A minibinder against a bacterial NADH dehydrogenase

The target is a protein from Pseudomonadota annotated as an NADH dehydrogenase, possibly a single domain of it. Its binding site is a largely hydrophobic helical surface, bordered by loops that offer backbone groups and a few polar and charged side chains.

Target sequence: MSAILDNSKPHLAEIAQLTEKVANLDAQMNDIKTRVPENRVSIILLSGEFDKAIAAFIMANGAIGMGMEVTMYFTFWGCSVIKKGKRLKGKSFPNKMINLMLPGSAKDLPPSKMSFGGLGRKMFNYMMKNNMASLEEQIEIAEEAGVKFQVCAPSLGVMGFDHDEWVVPVDICGVAAMYEVALNARTAYFIS

Starting binder, a helical protein of 63 residues: DPEMRRIAKKLVAAGREFLDNGGNADTFAAFLKKFAKDNGVSYDYLKSEEFHAEVIAVLYELQ

Every structure and binding outcome described here is computed rather than measured. Each mutant is made from the best design so far and compared with it, and only improvements are carried forward.

The mutation N24P is predicted to leave affinity about the same. The binder's Asn24 lies in a loop and only grazes target Leu100, and proline makes no lasting contact. A few contacts shift elsewhere, with no net benefit.

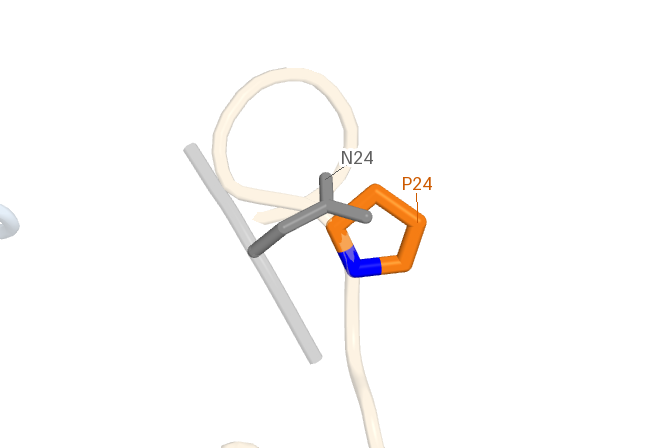
N24P, with no target residue near enough to draw; close-ups show the old side chain in gray, the new one in orange and target residues in blue. Only one of the repeated predictions is pictured each time, with dashes for its possible hydrogen bonds; the discussion ignores those that don't recur across predictions.

For I56L, the computed verdict is neutral. Ile56, in binder helix 4, rests against target Ile98 and Met159. Leucine keeps only the Ile98 contact, but a hydrophobic side chain of the same size seems to serve adequately.

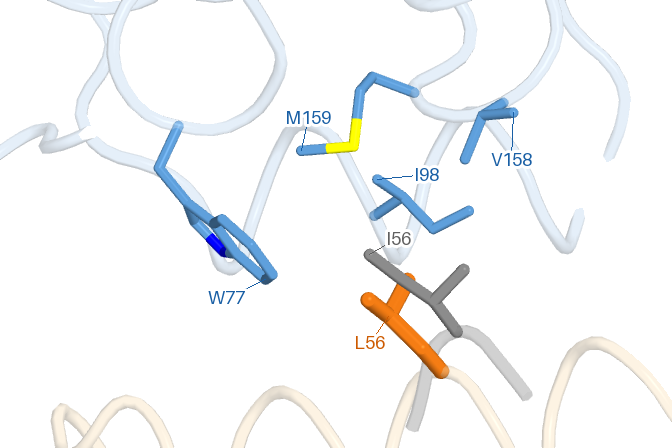
I56L beside target Trp77, Ile98, Val158 and Met159.

Should H52T be adopted, the target is expected to be held more tightly. His52, in binder helix 4, touches target Met101 and Leu102 and hydrogen-bonds to the Met101 backbone, whereas threonine only brushes these residues and Trp77. However, binder Leu11 and Phe28 now reach target Met97, while Leu19 leaves it. The smaller side chain may let the surfaces settle together better. H52T is carried forward.

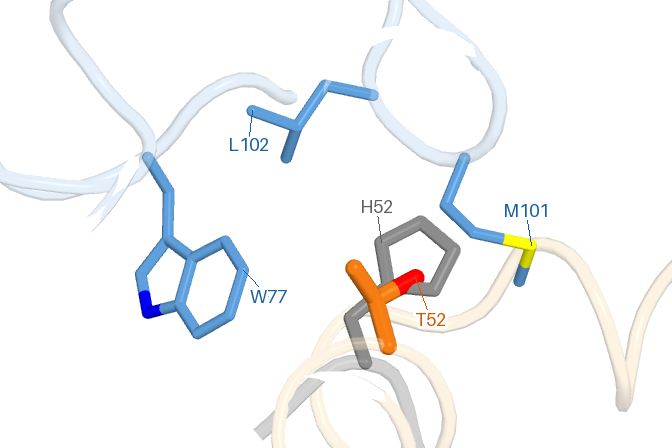
H52T beside target Trp77, Met101 and Leu102.

If F18Y is made, the binder is predicted to bind about equally well. Phe18, in binder helix 1, leans on target Leu100. The more polar tyrosine makes only glancing contact there, and its hydroxyl gains no target partner.

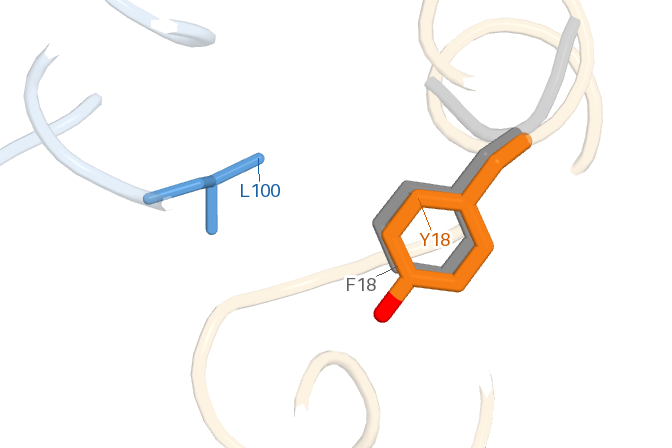
F18Y beside target Leu100.

L59P brings a predicted loss of affinity. Leu59, in binder helix 4, nestles among target Phe93, Pro94, Met97 and Ile98, and proline keeps none of these contacts. Hydrogen bonds from binder Asp44 to target Ser115 and from binder Tyr60 to target Gly157 also disappear. Proline probably both vacates a hydrophobic patch and disturbs the helix.

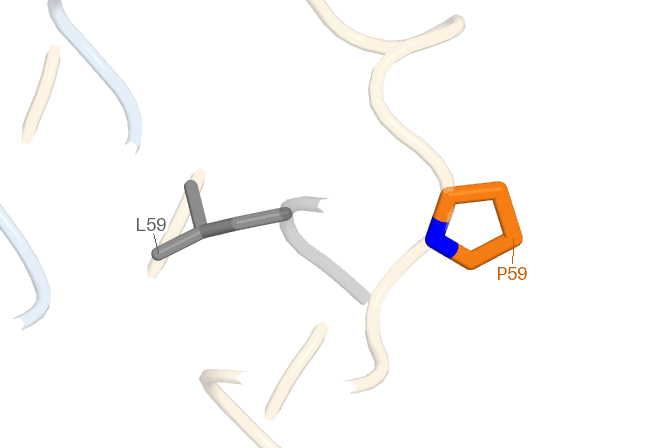
L59P, with the old binder laid onto the new pose and no target residue near enough to draw.

The change I56W is modelled as destabilizing for binding. In the best design so far, binder Ile56 touches target Ile98, and tryptophan adds Trp77, Leu102 and Met159. Yet binder Leu11 and Phe28 lose target Met97, and binder Phe18 loses target Leu100. Since leucine is tolerated here, the likely fault is bulk that pushes other parts of the interface apart.

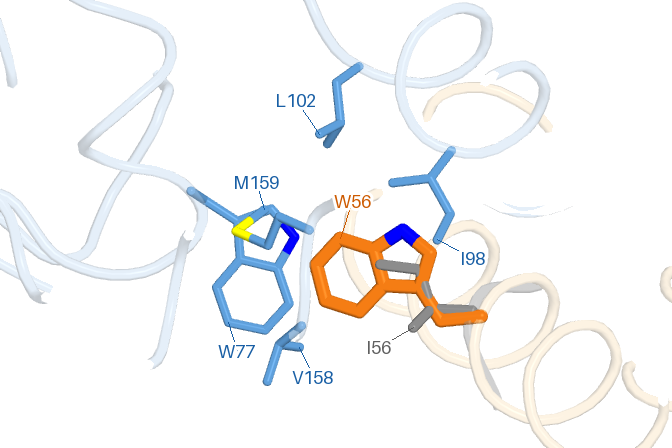
I56W among target Trp77, Ile98, Leu102, Val158 and Met159.

With E49Q, the target is expected to be held about as tightly as before. The binder's Glu49, in helix 4, hydrogen-bonds to the backbone of target Gly48 and touches Trp77, but lies near the target's own Glu49. Glutamine removes that repulsion while loosening the contacts, and the effects may cancel.

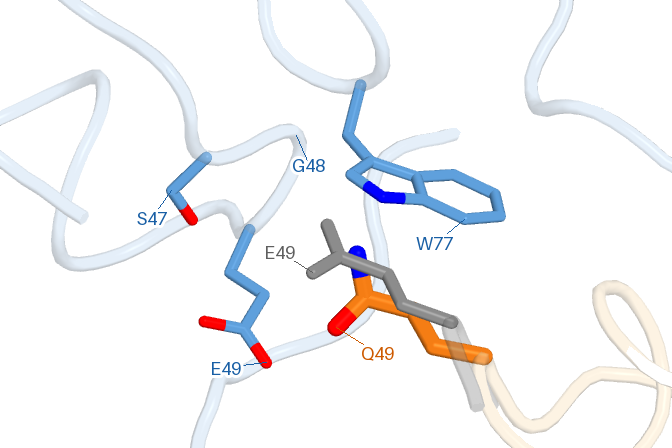
E49Q beside target Ser47, Gly48, Glu49 and Trp77.

If A25I is made, predicted binding stays about the same. Ala25, in a binder loop, touches target Lys86, and isoleucine also reaches Leu88. Binder Phe18 loses target Leu100, however, which may offset the gain.

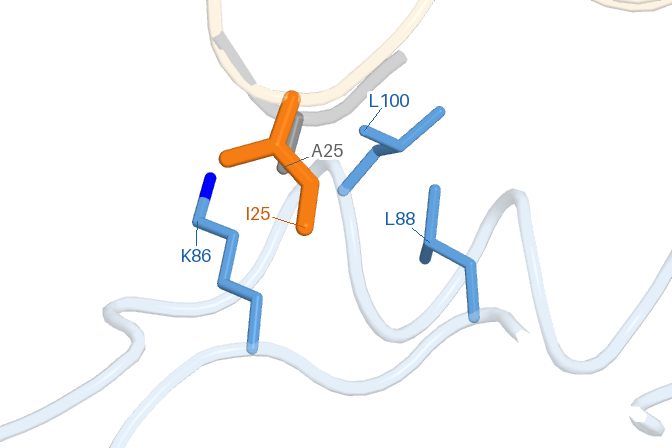
A25I beside target Lys86, Leu88 and Leu100.

G15I brings a large predicted loss of affinity. Gly15, in binder helix 1, lies just within reach of target Phe93 and Met97. Isoleucine presses against Met97, and its helix neighbours Leu11, Val12 and Phe18 lose target Met97, Phe93 and Leu100, respectively. New contacts elsewhere do not compensate. Having no side chain, glycine probably lets this helix lie close to the target.

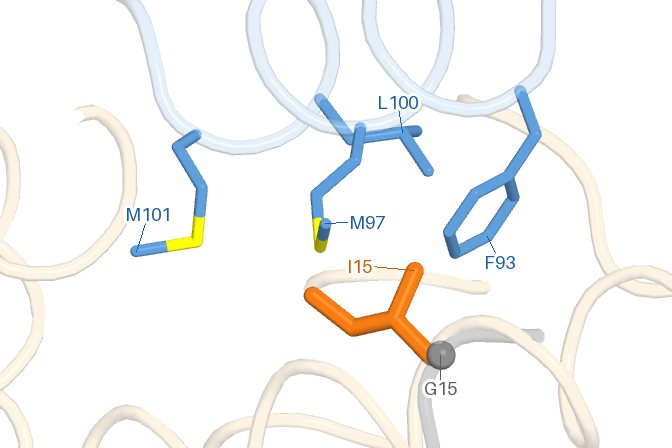
G15I among target Phe93, Met97, Leu100 and Met101.

For K33R and V55I together, the computed verdict is stabilizing for binding. Lys33, in binder helix 2, has no lasting target contact, whereas arginine hydrogen-bonds to the backbone of target Gly117. In binder helix 4, Ile55 meets target Met101 as valine does, with a slightly larger hydrophobic side chain. This mutant cannot separate their contributions, and both mutations are carried forward.

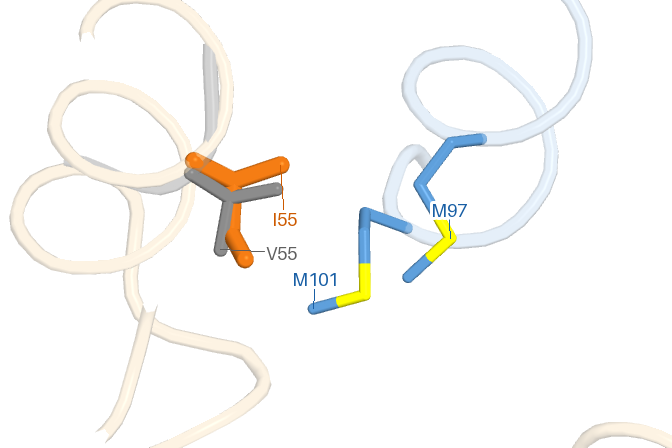
V55I beside target Met97 and Met101.

Should A25E be adopted, the modelled grip on the target stays about the same. Glutamate in this binder loop touches target Lys86 just as alanine does, and no salt bridge appears despite the opposite charges.

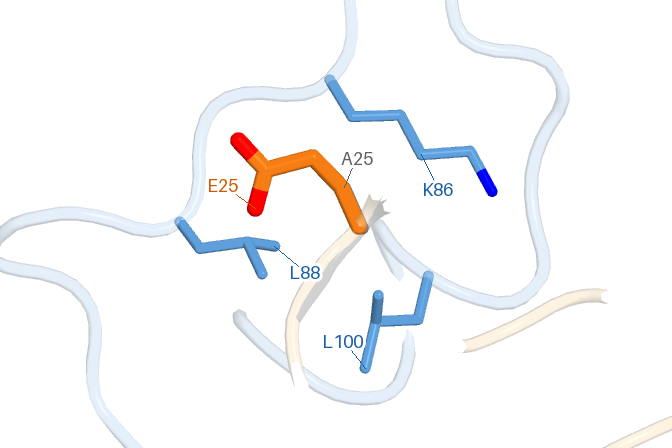
A25E beside target Lys86, Leu88 and Leu100.

If F28K is made, the binder is predicted to bind worse. Phe28, in binder helix 2, lies against target Leu100 and Met101. Lysine touches target Lys86 and Leu100 and hydrogen-bonds to the backbone of Leu100 and Leu102, but gives up Met101. The new bonds apparently do not repay the cost of replacing an aromatic ring with a charge on a hydrophobic surface.

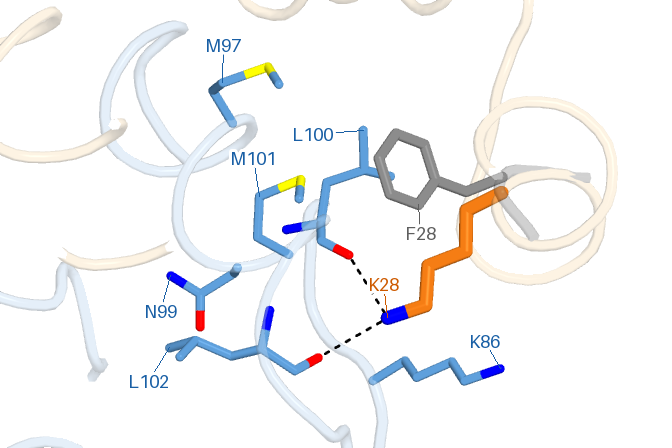
F28K near target Lys86, Leu100, Met101 and Leu102.

N24Y registers as making little difference to predicted affinity. Like proline, tyrosine at this binder loop position finds no steady partner. Elsewhere, binder Tyr60 gains contact with target Val158, while binder Ala25 loses target Lys86.

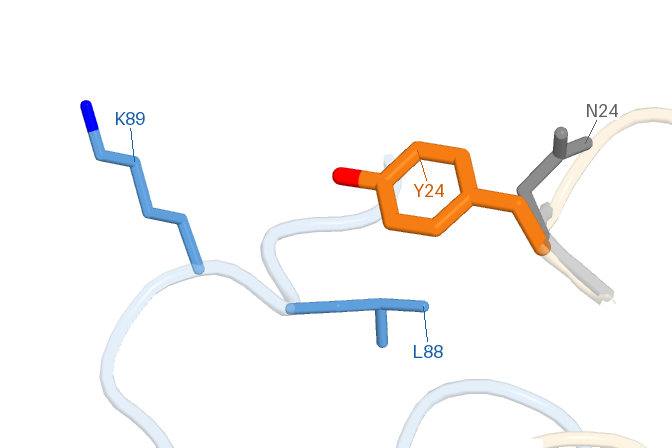
N24Y near target Leu88 and Lys89.

The change R33E is computed to destabilize binding. Glutamate cannot donate the hydrogen bond that binder Arg33 makes to the backbone of target Gly117, and it finds no other contact. This suggests that arginine is useful here, although reversing the charge is not the same test as restoring lysine.

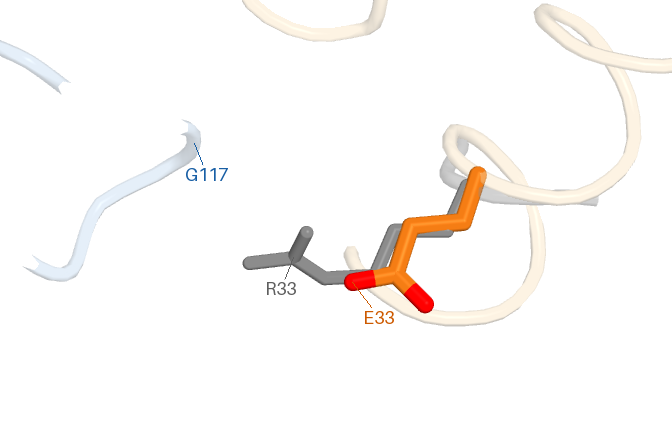
R33E near target Gly117.

Should K47T be adopted, the target is expected to be held more tightly. Lys47, in binder helix 3, hydrogen-bonds to the backbone of target Met101 but sits close to target Lys86. Threonine makes no lasting target contact, so relief of the repulsion between the lysines probably outweighs the lost bond. K47T is carried forward.

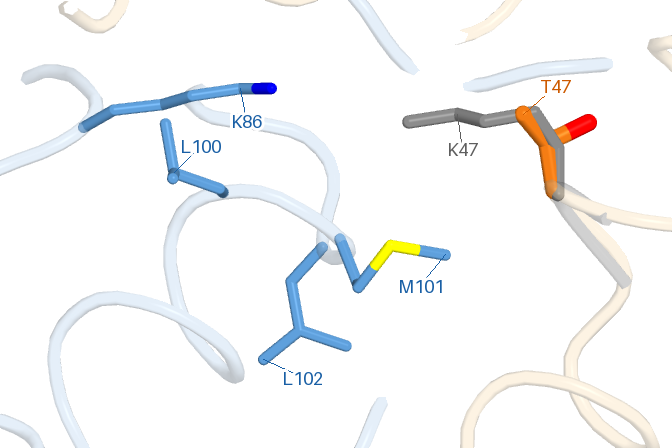
K47T near target Lys86, Leu100, Met101 and Leu102.

If E49Q is made in this new background, predicted binding is worse. Binder Glu49 now hydrogen-bonds to target Ser47 as well as the Gly48 backbone, and glutamine keeps only the latter bond. Binder Thr52 also loses a hydrogen bond it has acquired to target Trp77, and both it and binder Leu32 lose target Met101. A previously neutral mutation may have become costly because more contacts now depend on the glutamate.

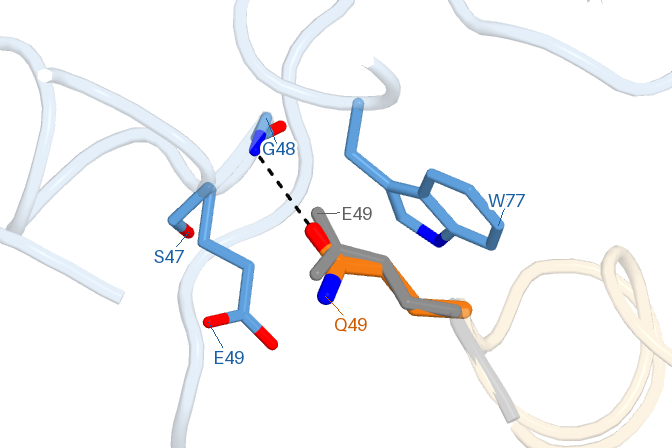
E49Q beside target Ser47, Gly48, Glu49 and Trp77.

The best design overall carries H52T, K33R, V55I and K47T. It is predicted to bind far better than the starting design, and its interface is modelled with confidence.

Final sequence: DPEMRRIAKKLVAAGREFLDNGGNADTFAAFLRKFAKDNGVSYDYLTSEEFTAEIIAVLYELQ

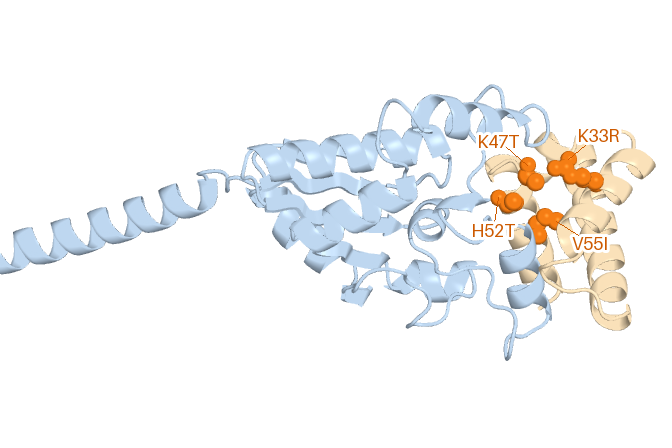
The final complex, with the target in pale blue, the binder in pale orange and side chains that differ from the start as orange spheres.

Against this target, the predictions favor a close-fitting hydrophobic face over target Phe93, Met97, Ile98, Leu100 and Met101. The binder supplies it through Leu11, Val12, Phe18, Leu19, Phe28, Leu32, Phe51, Ile55, Ile56 and Leu59. The preferred fit has glycine at binder position 15, threonine rather than histidine at 52 and a medium aliphatic side chain at 56. Around this face, the models favor hydrogen bonds from binder Arg33 to target Gly117 and from binder Glu49 to target Ser47 and Gly48. Binder Asp44 and Tyr60 add further bonds, untested by mutation.

The predictions disfavor bulk at binder position 15, tryptophan at 56, proline at 59, lysine at 28, glutamate at 33 and a positive charge at 47 beside target Lys86. Binder loop positions 24 and 25 tolerate the substitutions tried but gain nothing from them. Throughout, added contacts at one residue are a poor guide to predicted binding unless the rest of the interface keeps its fit.